The target is a ketosteroid isomerase-like enzyme from an unclassified Pseudomonas: MSEDSLTPQERHILDLENKRCAALGSGDLSTLGQLLSRDLLHVHTRGNSDSYESYLDYMRSFLEVLKVERGELRVRIYGETAVMTGTQVNTARLRIGDPQVMRIESKAMQVWAKEADGQWRLAAFQATPIGVPTPVN

The starting design is a 70-residue minibinder: SLVRRFRDLVEEYFPSLSYLIQRRAEKAERMLRRRRRRGKDIDDFNLDDPEDRRLYEMIEFVIDYIERRR

A model of the two together, with the target as the first chain:
């Protein structure tokens, strides 16, 4: 019963991931920015990467995320670092006048770090694509 | 020219573009080639024509993405 055996810290990190997904899906970039480390490295499914500022700019100016679905999430805590793995499905579209909504599936590994102010923040995210993105009609 | 700028940037930065931006750049290039085959000057956009306006906007969108990341 893995969910019944979650430590308080493991539950906290899962709650933060749920907030990250909700913030992305609702376009709440202020909340998203509070959950991300200023040292963020985000590697997208194509292998291109963003830092804190370029990631938020991408979400603000170029990509609208409509929904983020996670599955098979596991959290392993190593002191002030936590490794999270699982599947991710994004439903998203470009912020342009005739956008095609796309479904992007991946397996992801991400690192949460407890920073000096005592807050856990997402420090790294890397996604391995599963197949190619597909249109959503 | 806008089209020359677009093509130069895409040629240099294509591997670093996100997937959806790559798809958009490829679509814009296909539309540019269709314009040329129909005898239009590829640099002569009529922004009152919805098809020209759409293409112009796609090109600007891709250029903007790349230039913010250079």

The site on the target combines an aromatic patch, Tyr58 and Phe62, with the nonpolar side chains of Leu94, Ile96 and Met102. Around these lie the target's acidic Asp50 and Asp57 and loops bearing Arg46, Asp98 and Pro133. The binder meets this surface with its second and third helices, the end of its first helix and the loop that follows it.

All structures and binding outcomes here are computed, not measured. Each candidate is made from the best design so far, called the reference, and compared with it.

## Candidate 1: Pro15Gly

Problem: Is the Pro15Gly version predicted to be a better binder than the reference?

Solution: No, they are predicted to be on par. Binder Pro15, near the end of the first helix, makes a backbone hydrogen bond to target Arg46, whereas glycine has no consistent partner. That bond appears dispensable. The starting design remains the reference.

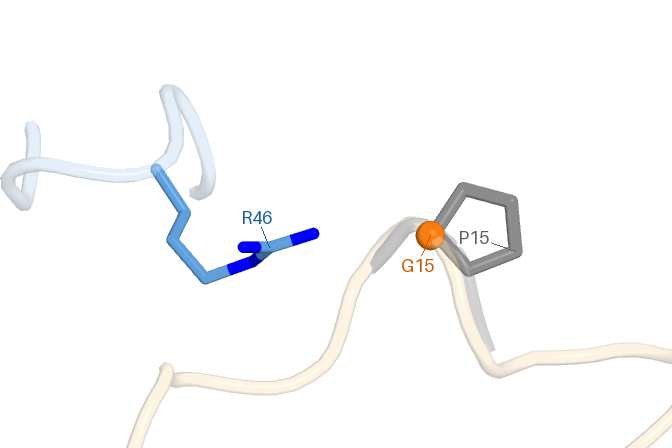
Pro15Gly beside target Arg46, with the old side chain in gray, the new one in orange and the target in blue. In every panel, a dashed line is a polar contact in that particular model; only those that persist from model to model count as bonds in the text.

## Candidate 2: Tyr65His

Problem: What is the computed binding outcome of Tyr65His?

Solution: A large reduction. Tyr65, on the binder's third helix, rests against target Tyr58 and Phe62; with histidine, the binder cannot be placed reliably. A smaller, more polar ring probably covers this aromatic patch poorly. Tyrosine stays.

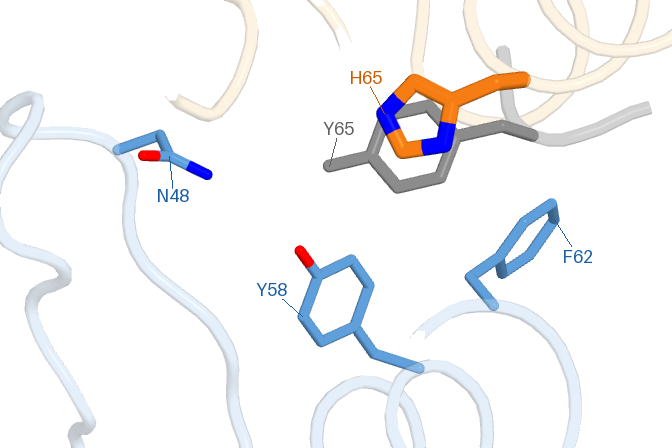
Tyr65His with target Asn48, Tyr58 and Phe62.

## Candidate 3: Phe61Leu

Problem: What does Phe61Leu do to predicted affinity?

Solution: It reduces it sharply. Phe61, also on the binder's third helix, nestles among target Phe62, Leu94, Arg95 and Ile96. The leucine variant has no dependable binding arrangement. Leucine is still hydrophobic, so the size and flat shape of the ring seem to matter. The mutation is dropped.

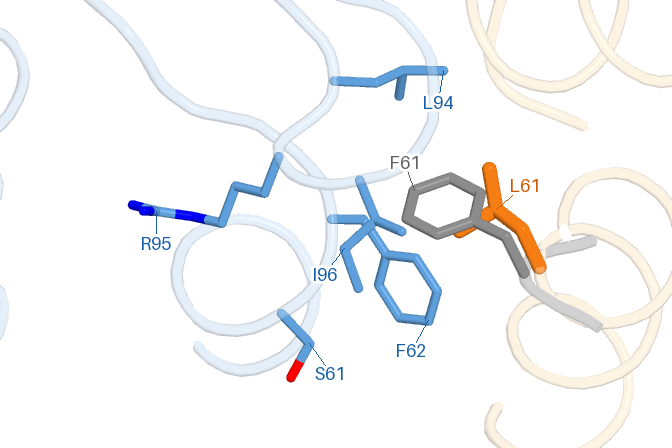
Phe61Leu among target Phe62, Leu94, Arg95 and Ile96.

## Candidate 4: Ser18Pro

Problem: Can Ser18Pro be regarded as beneficial for modelled engagement of the target?

Solution: Yes, it is predicted to be beneficial. Ser18, in the loop before the binder's second helix, touches target Tyr58 and hydrogen-bonds to it. Proline keeps the touch but loses the bond, and binder Arg69 loses its contact with the same tyrosine. Proline may compensate by stiffening the loop and offering a nonpolar face to the ring. This candidate becomes the reference.

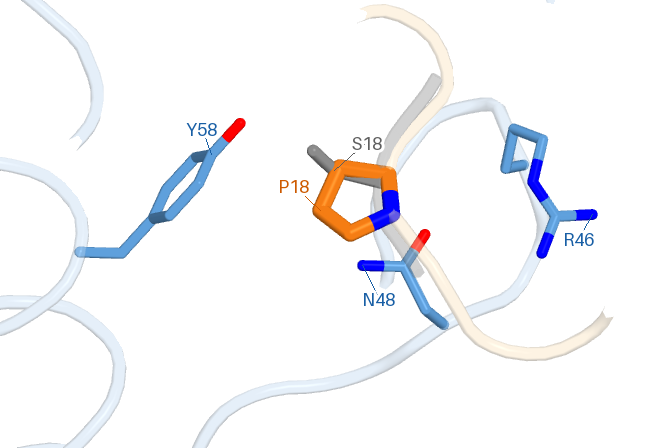
Ser18Pro with target Arg46, Asn48 and Tyr58.

## Candidate 5: Tyr19Glu

Problem: Is predicted binding worse or better with Tyr19Glu?

Solution: Worse. Tyr19, at the start of the binder's second helix, lies against target Arg46 and Pro133. Glutamate reaches both, and binder Arg24 gains a salt bridge to target Asp98. A charged side chain is probably a poor substitute for a broad ring against proline, even with an arginine nearby. The reference is unchanged.

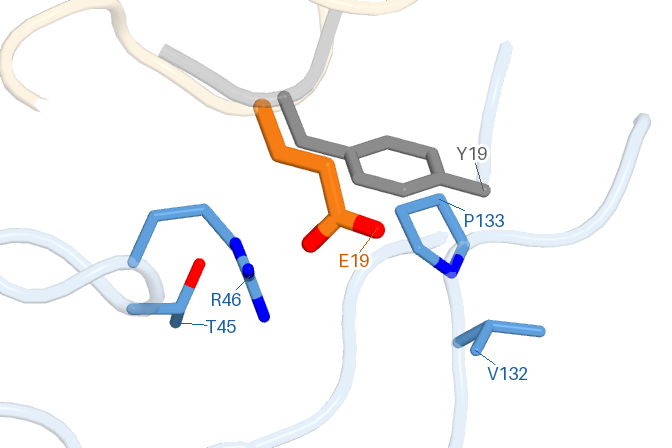
Tyr19Glu with target Thr45, Arg46, Val132 and Pro133.

## Candidate 6: Leu20Ile

Problem: If we swap in Leu20Ile, is the binder expected to hold on any differently?

Solution: Yes, it is expected to lose much of its hold. Leu20, on the binder's second helix, fits against target Leu94 and Met102, while the placement of the isoleucine variant is uncertain. The side chains are isomers, which points to shape: branching nearer the backbone may spoil the fit. Leucine is retained.

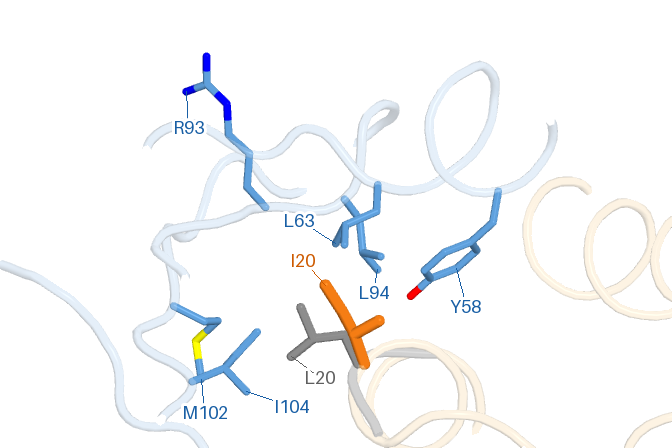
Leu20Ile laid onto the reference pose, near target Tyr58, Leu94, Met102 and Ile104.

## Candidate 7: Lys27Leu/Tyr65Lys

Problem: Does Lys27Leu/Tyr65Lys make a better predicted binder than the reference?

Solution: No, a far poorer one. In the reference, Lys27 on the binder's second helix forms a salt bridge with target Asp98, and binder Tyr65 covers the aromatic patch. The variant yields no trustworthy complex. Losing the tyrosine is a plausible cause, given Tyr65His, but the two mutations are not tested separately. Neither is kept.

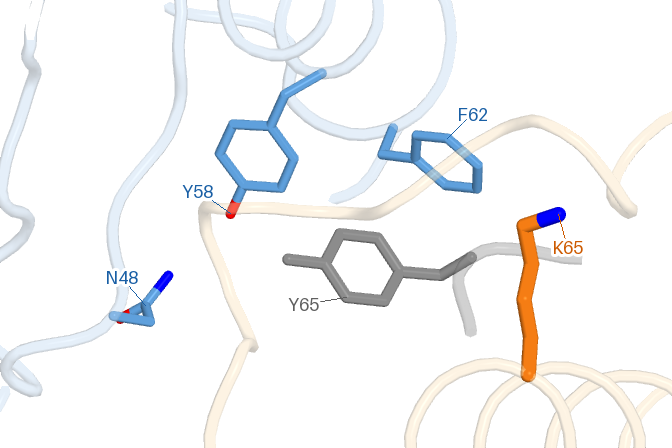
Tyr65Lys laid onto the reference pose, with target Asn48, Tyr58 and Phe62.

## Candidate 8: Tyr19Ser

Problem: What binding outcome is predicted for Tyr19Ser?

Solution: A steep reduction. The binder loses the ring that meets target Arg46 and Pro133, and it no longer docks convincingly. Glutamate could still reach these partners, whereas serine is probably too short. Both results suggest a need for a large contact surface, and tyrosine stays.

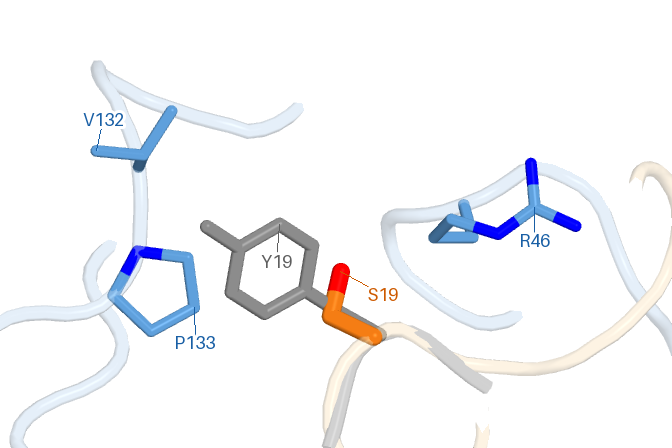
Tyr19Ser laid onto the reference pose, with target Arg46, Val132 and Pro133.

## Candidate 9: Arg23Leu

Problem: How does Arg23Leu affect computed affinity?

Solution: It raises it. Arg23, on the binder's second helix, leans on target Met102; leucine meets target Pro133 instead. Binder Gln22 also stops packing against target Arg46. Methionine and proline are both nonpolar, so a compact hydrophobic side chain may suit this spot better than a long charged one. Arg23Leu joins Ser18Pro in the reference.

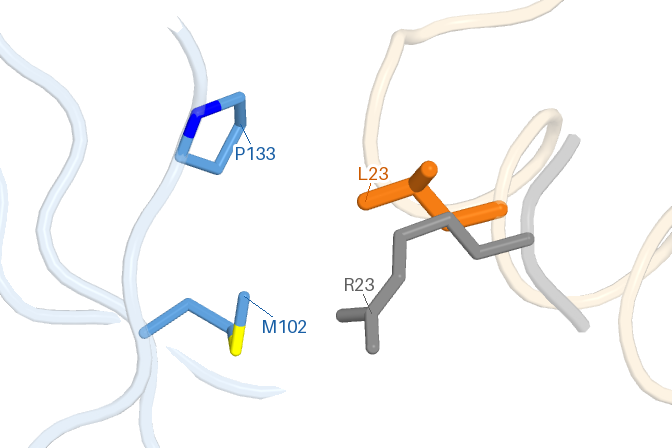
Arg23Leu with target Met102 and Pro133.

## Candidate 10: Arg68Phe

Problem: Is Arg68Phe expected to benefit engagement of the target?

Solution: No, it is predicted to be strongly detrimental. Arg68, near the end of the binder's third helix, forms a salt bridge with target Asp57, hydrogen-bonds to target Ser61 and lies against target Phe62. Phenylalanine only contacts the aspartate. Replacing those polar bonds with a nonpolar ring beside a negative charge is the likely cost. Arginine stays.

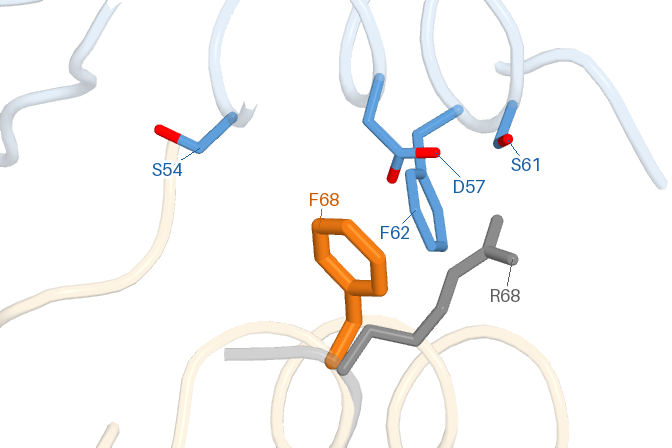
Arg68Phe with target Ser54, Asp57, Ser61 and Phe62.

## Candidate 11: Gln22Tyr/Arg24Met

Problem: Is modelled binding worse or better with Gln22Tyr/Arg24Met?

Solution: Better. Both positions are on the binder's second helix. At 22, a hydrogen bond to target Arg46 gives way to tyrosine packing against that residue. At 24, methionine keeps the contact with target Leu94 and trades a hydrogen bond to the backbone of target Ile96 for packing against it.

Binder Phe14 and Leu17 gain backbone hydrogen bonds to target Arg46, and the phenylalanine also settles against it. Binder Lys27 and Arg54 lose their salt bridges to target Asp98. Closer packing may outweigh those losses, though neither mutation can be credited alone. Both enter the reference.

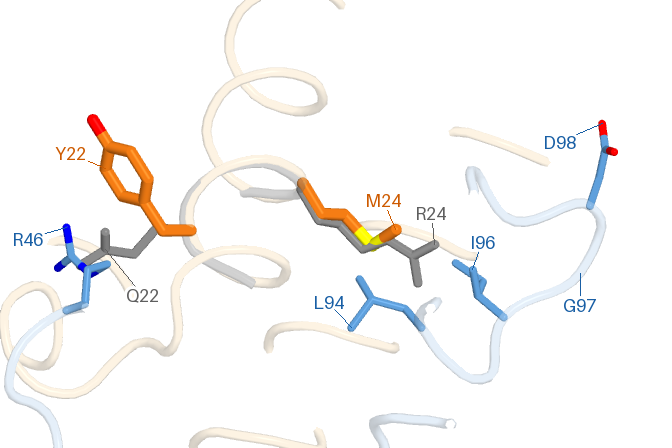
Gln22Tyr/Arg24Met with target Arg46, Leu94, Ile96 and Asp98.

## Candidate 12: Met24Gln

Problem: With Met24Gln swapped in, does the modelled binder hold on any differently?

Solution: Not really. Binder Met24 touches target Leu94 and Ile96. Glutamine touches target Leu94 and Gly97 and hydrogen-bonds to the target backbone at Ile96 and Asp98. Among other shifts, binder Lys27 regains its salt bridge and binder Leu23 leaves target Pro133. The gains and losses seem to cancel, and methionine stays.

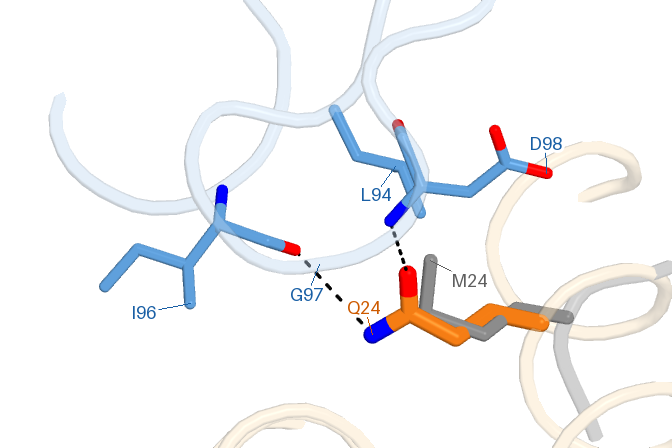
Met24Gln with target Leu94, Ile96, Gly97 and Asp98.

## Candidate 13: Glu57Ser

Problem: Is the Glu57Ser version expected to bind better than the reference?

Solution: No, they come out about level. Glu57, on the binder's third helix, contacts target Ile96 and hydrogen-bonds to the backbone of target Gly97. Serine only grazes the isoleucine, while binder Pro18 picks up a contact with target Asn48. The glutamate's contacts appear to add little overall. The reference stands.

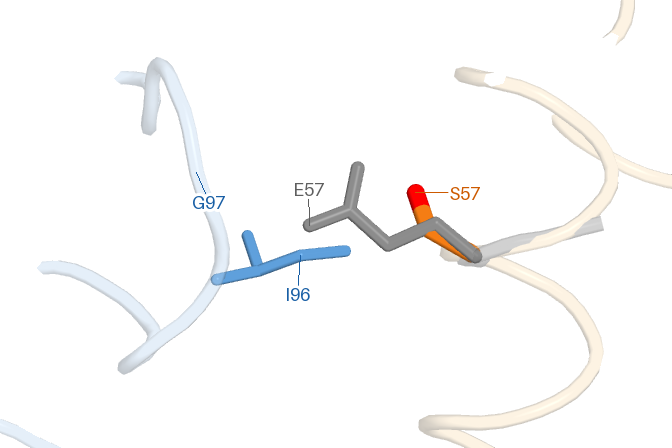
Glu57Ser with target Ile96 and Gly97.

## Candidate 14: Phe14Val

Problem: What is the modelled effect of Phe14Val on binding?

Solution: No meaningful shift. Phe14, on the binder's first helix, rests against target Arg46 and makes a backbone hydrogen bond to it. Valine keeps only the bond, suggesting that the ring contributes little here. The mutation is not carried forward.

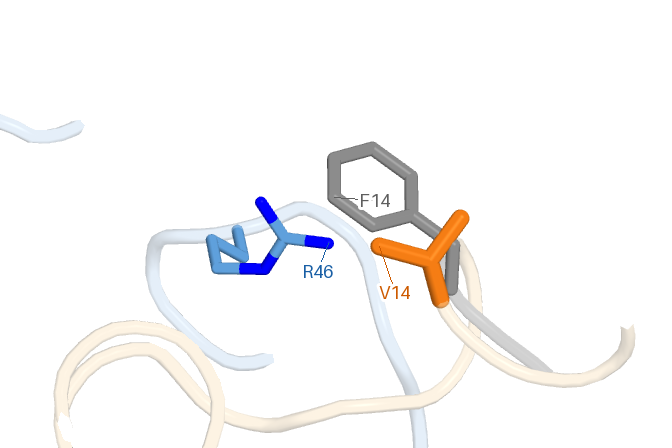
Phe14Val beside target Arg46.

## Candidate 15: Leu17Met/Phe61Asp

Problem: What does Leu17Met/Phe61Asp do to expected affinity?

Solution: It reduces it greatly. In the binder's loop, Met17 preserves leucine's backbone hydrogen bond to target Arg46. Binder Asp61 touches target Ile96 and Gly97 and bonds to the latter's backbone, but loses the ring's contacts with target Phe62, Leu94 and Arg95. A charge in this largely nonpolar spot is the likelier culprit, although the pairing prevents a firm assignment. Both mutations are dropped.

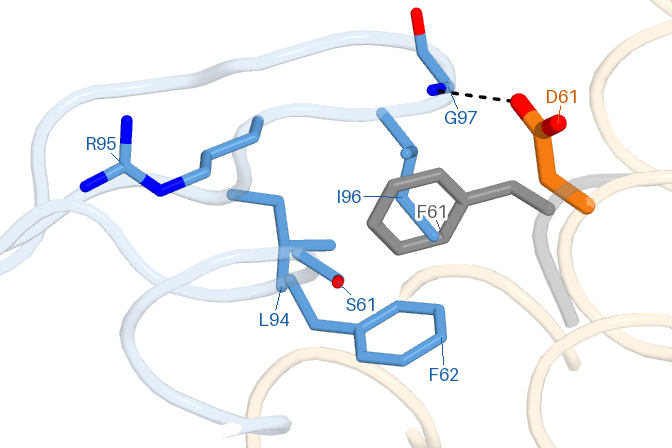
Phe61Asp with target Phe62, Leu94, Arg95, Ile96 and Gly97.

## Candidate 16: Ser16Gly/Phe61Trp

Problem: Does Ser16Gly/Phe61Trp count as beneficial for predicted engagement?

Solution: No, it is highly detrimental. Position 16, ending the binder's first helix, only brushes target Asn48 as either serine or glycine. Binder Trp61 still meets target Phe62, Leu94 and Ile96, but not Arg95. Elsewhere, binder Ile21, Leu23 and Arg54 lose contacts with target Leu94, Pro133 and Gly97, respectively, although binder Lys27 regains its salt bridge. The bulkier ring may displace its neighbors, and glycine may loosen the helix end. Neither is kept.

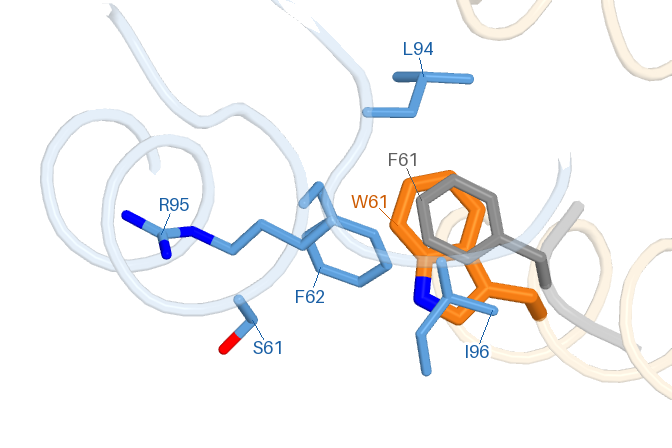
Phe61Trp with target Phe62, Leu94, Arg95 and Ile96.

## Candidate 17: Met24Leu

Problem: Is computed binding worse or better with Met24Leu?

Solution: Neither; it is essentially unchanged. Like methionine, leucine at binder position 24 lies against target Leu94 and Ile96. Together with the glutamine result, this suggests that several uncharged, medium-sized side chains can serve. Methionine remains.

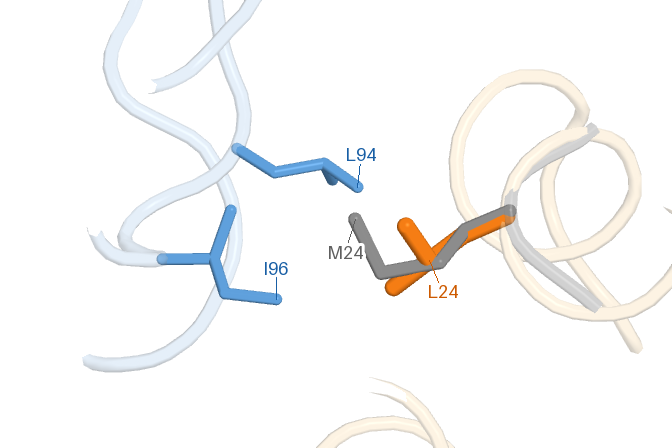
Met24Leu with target Leu94 and Ile96.

## The resulting design

The best design carries Ser18Pro/Gln22Tyr/Arg23Leu/Arg24Met and is predicted to bind far better than the start, with a confidently modelled interface.

Its sequence is: SLVRRFRDLVEEYFPSLPYLIYLMAEKAERMLRRRRRRGKDIDDFNLDDPEDRRLYEMIEFVIDYIERRR

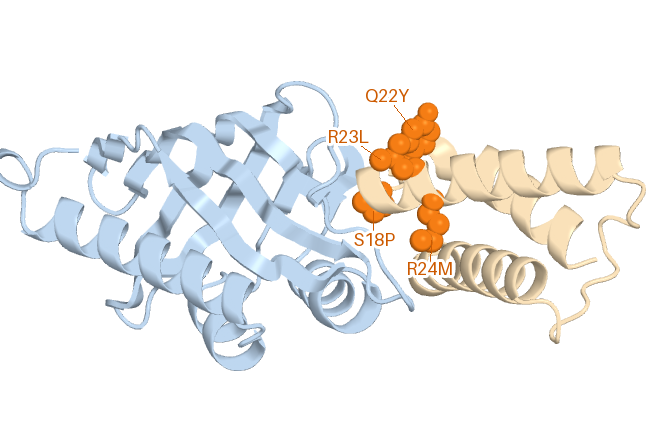
The whole final complex, with the target in pale blue, the binder in pale orange and the side chains that differ from the start as orange spheres.

## What this target wants from a binder

The predictions favor a closely fitted, largely nonpolar interface. On the binder's third helix, that means Phe61 against target Phe62, Leu94 and Ile96, and Tyr65 over target Tyr58 and Phe62. On the second helix, it means Tyr19 against target Arg46 and Pro133, and Leu20 against target Leu94 and Met102. Beside the aromatic patch, they favor binder Arg68, whose charged tip engages target Asp57 and Ser61.

The predicted gains come from proline at binder position 18, leucine at 23, and tyrosine at 22 together with methionine at 24. All appear to offer the target more nonpolar surface. Binder positions 14, 15 and 57 tolerate the smaller residues tried, and 24 accepts glutamine or leucine.

The predictions disfavor smaller or more polar replacements for the binder's rings at 19, 61 and 65, isoleucine at 20, and phenylalanine in place of the charge at 68. A larger ring at 61 is also suspect, though it is tested only in a pair. At the main nonpolar contacts, shape seems to matter so much that even a conservative hydrophobic swap can carry a large predicted cost.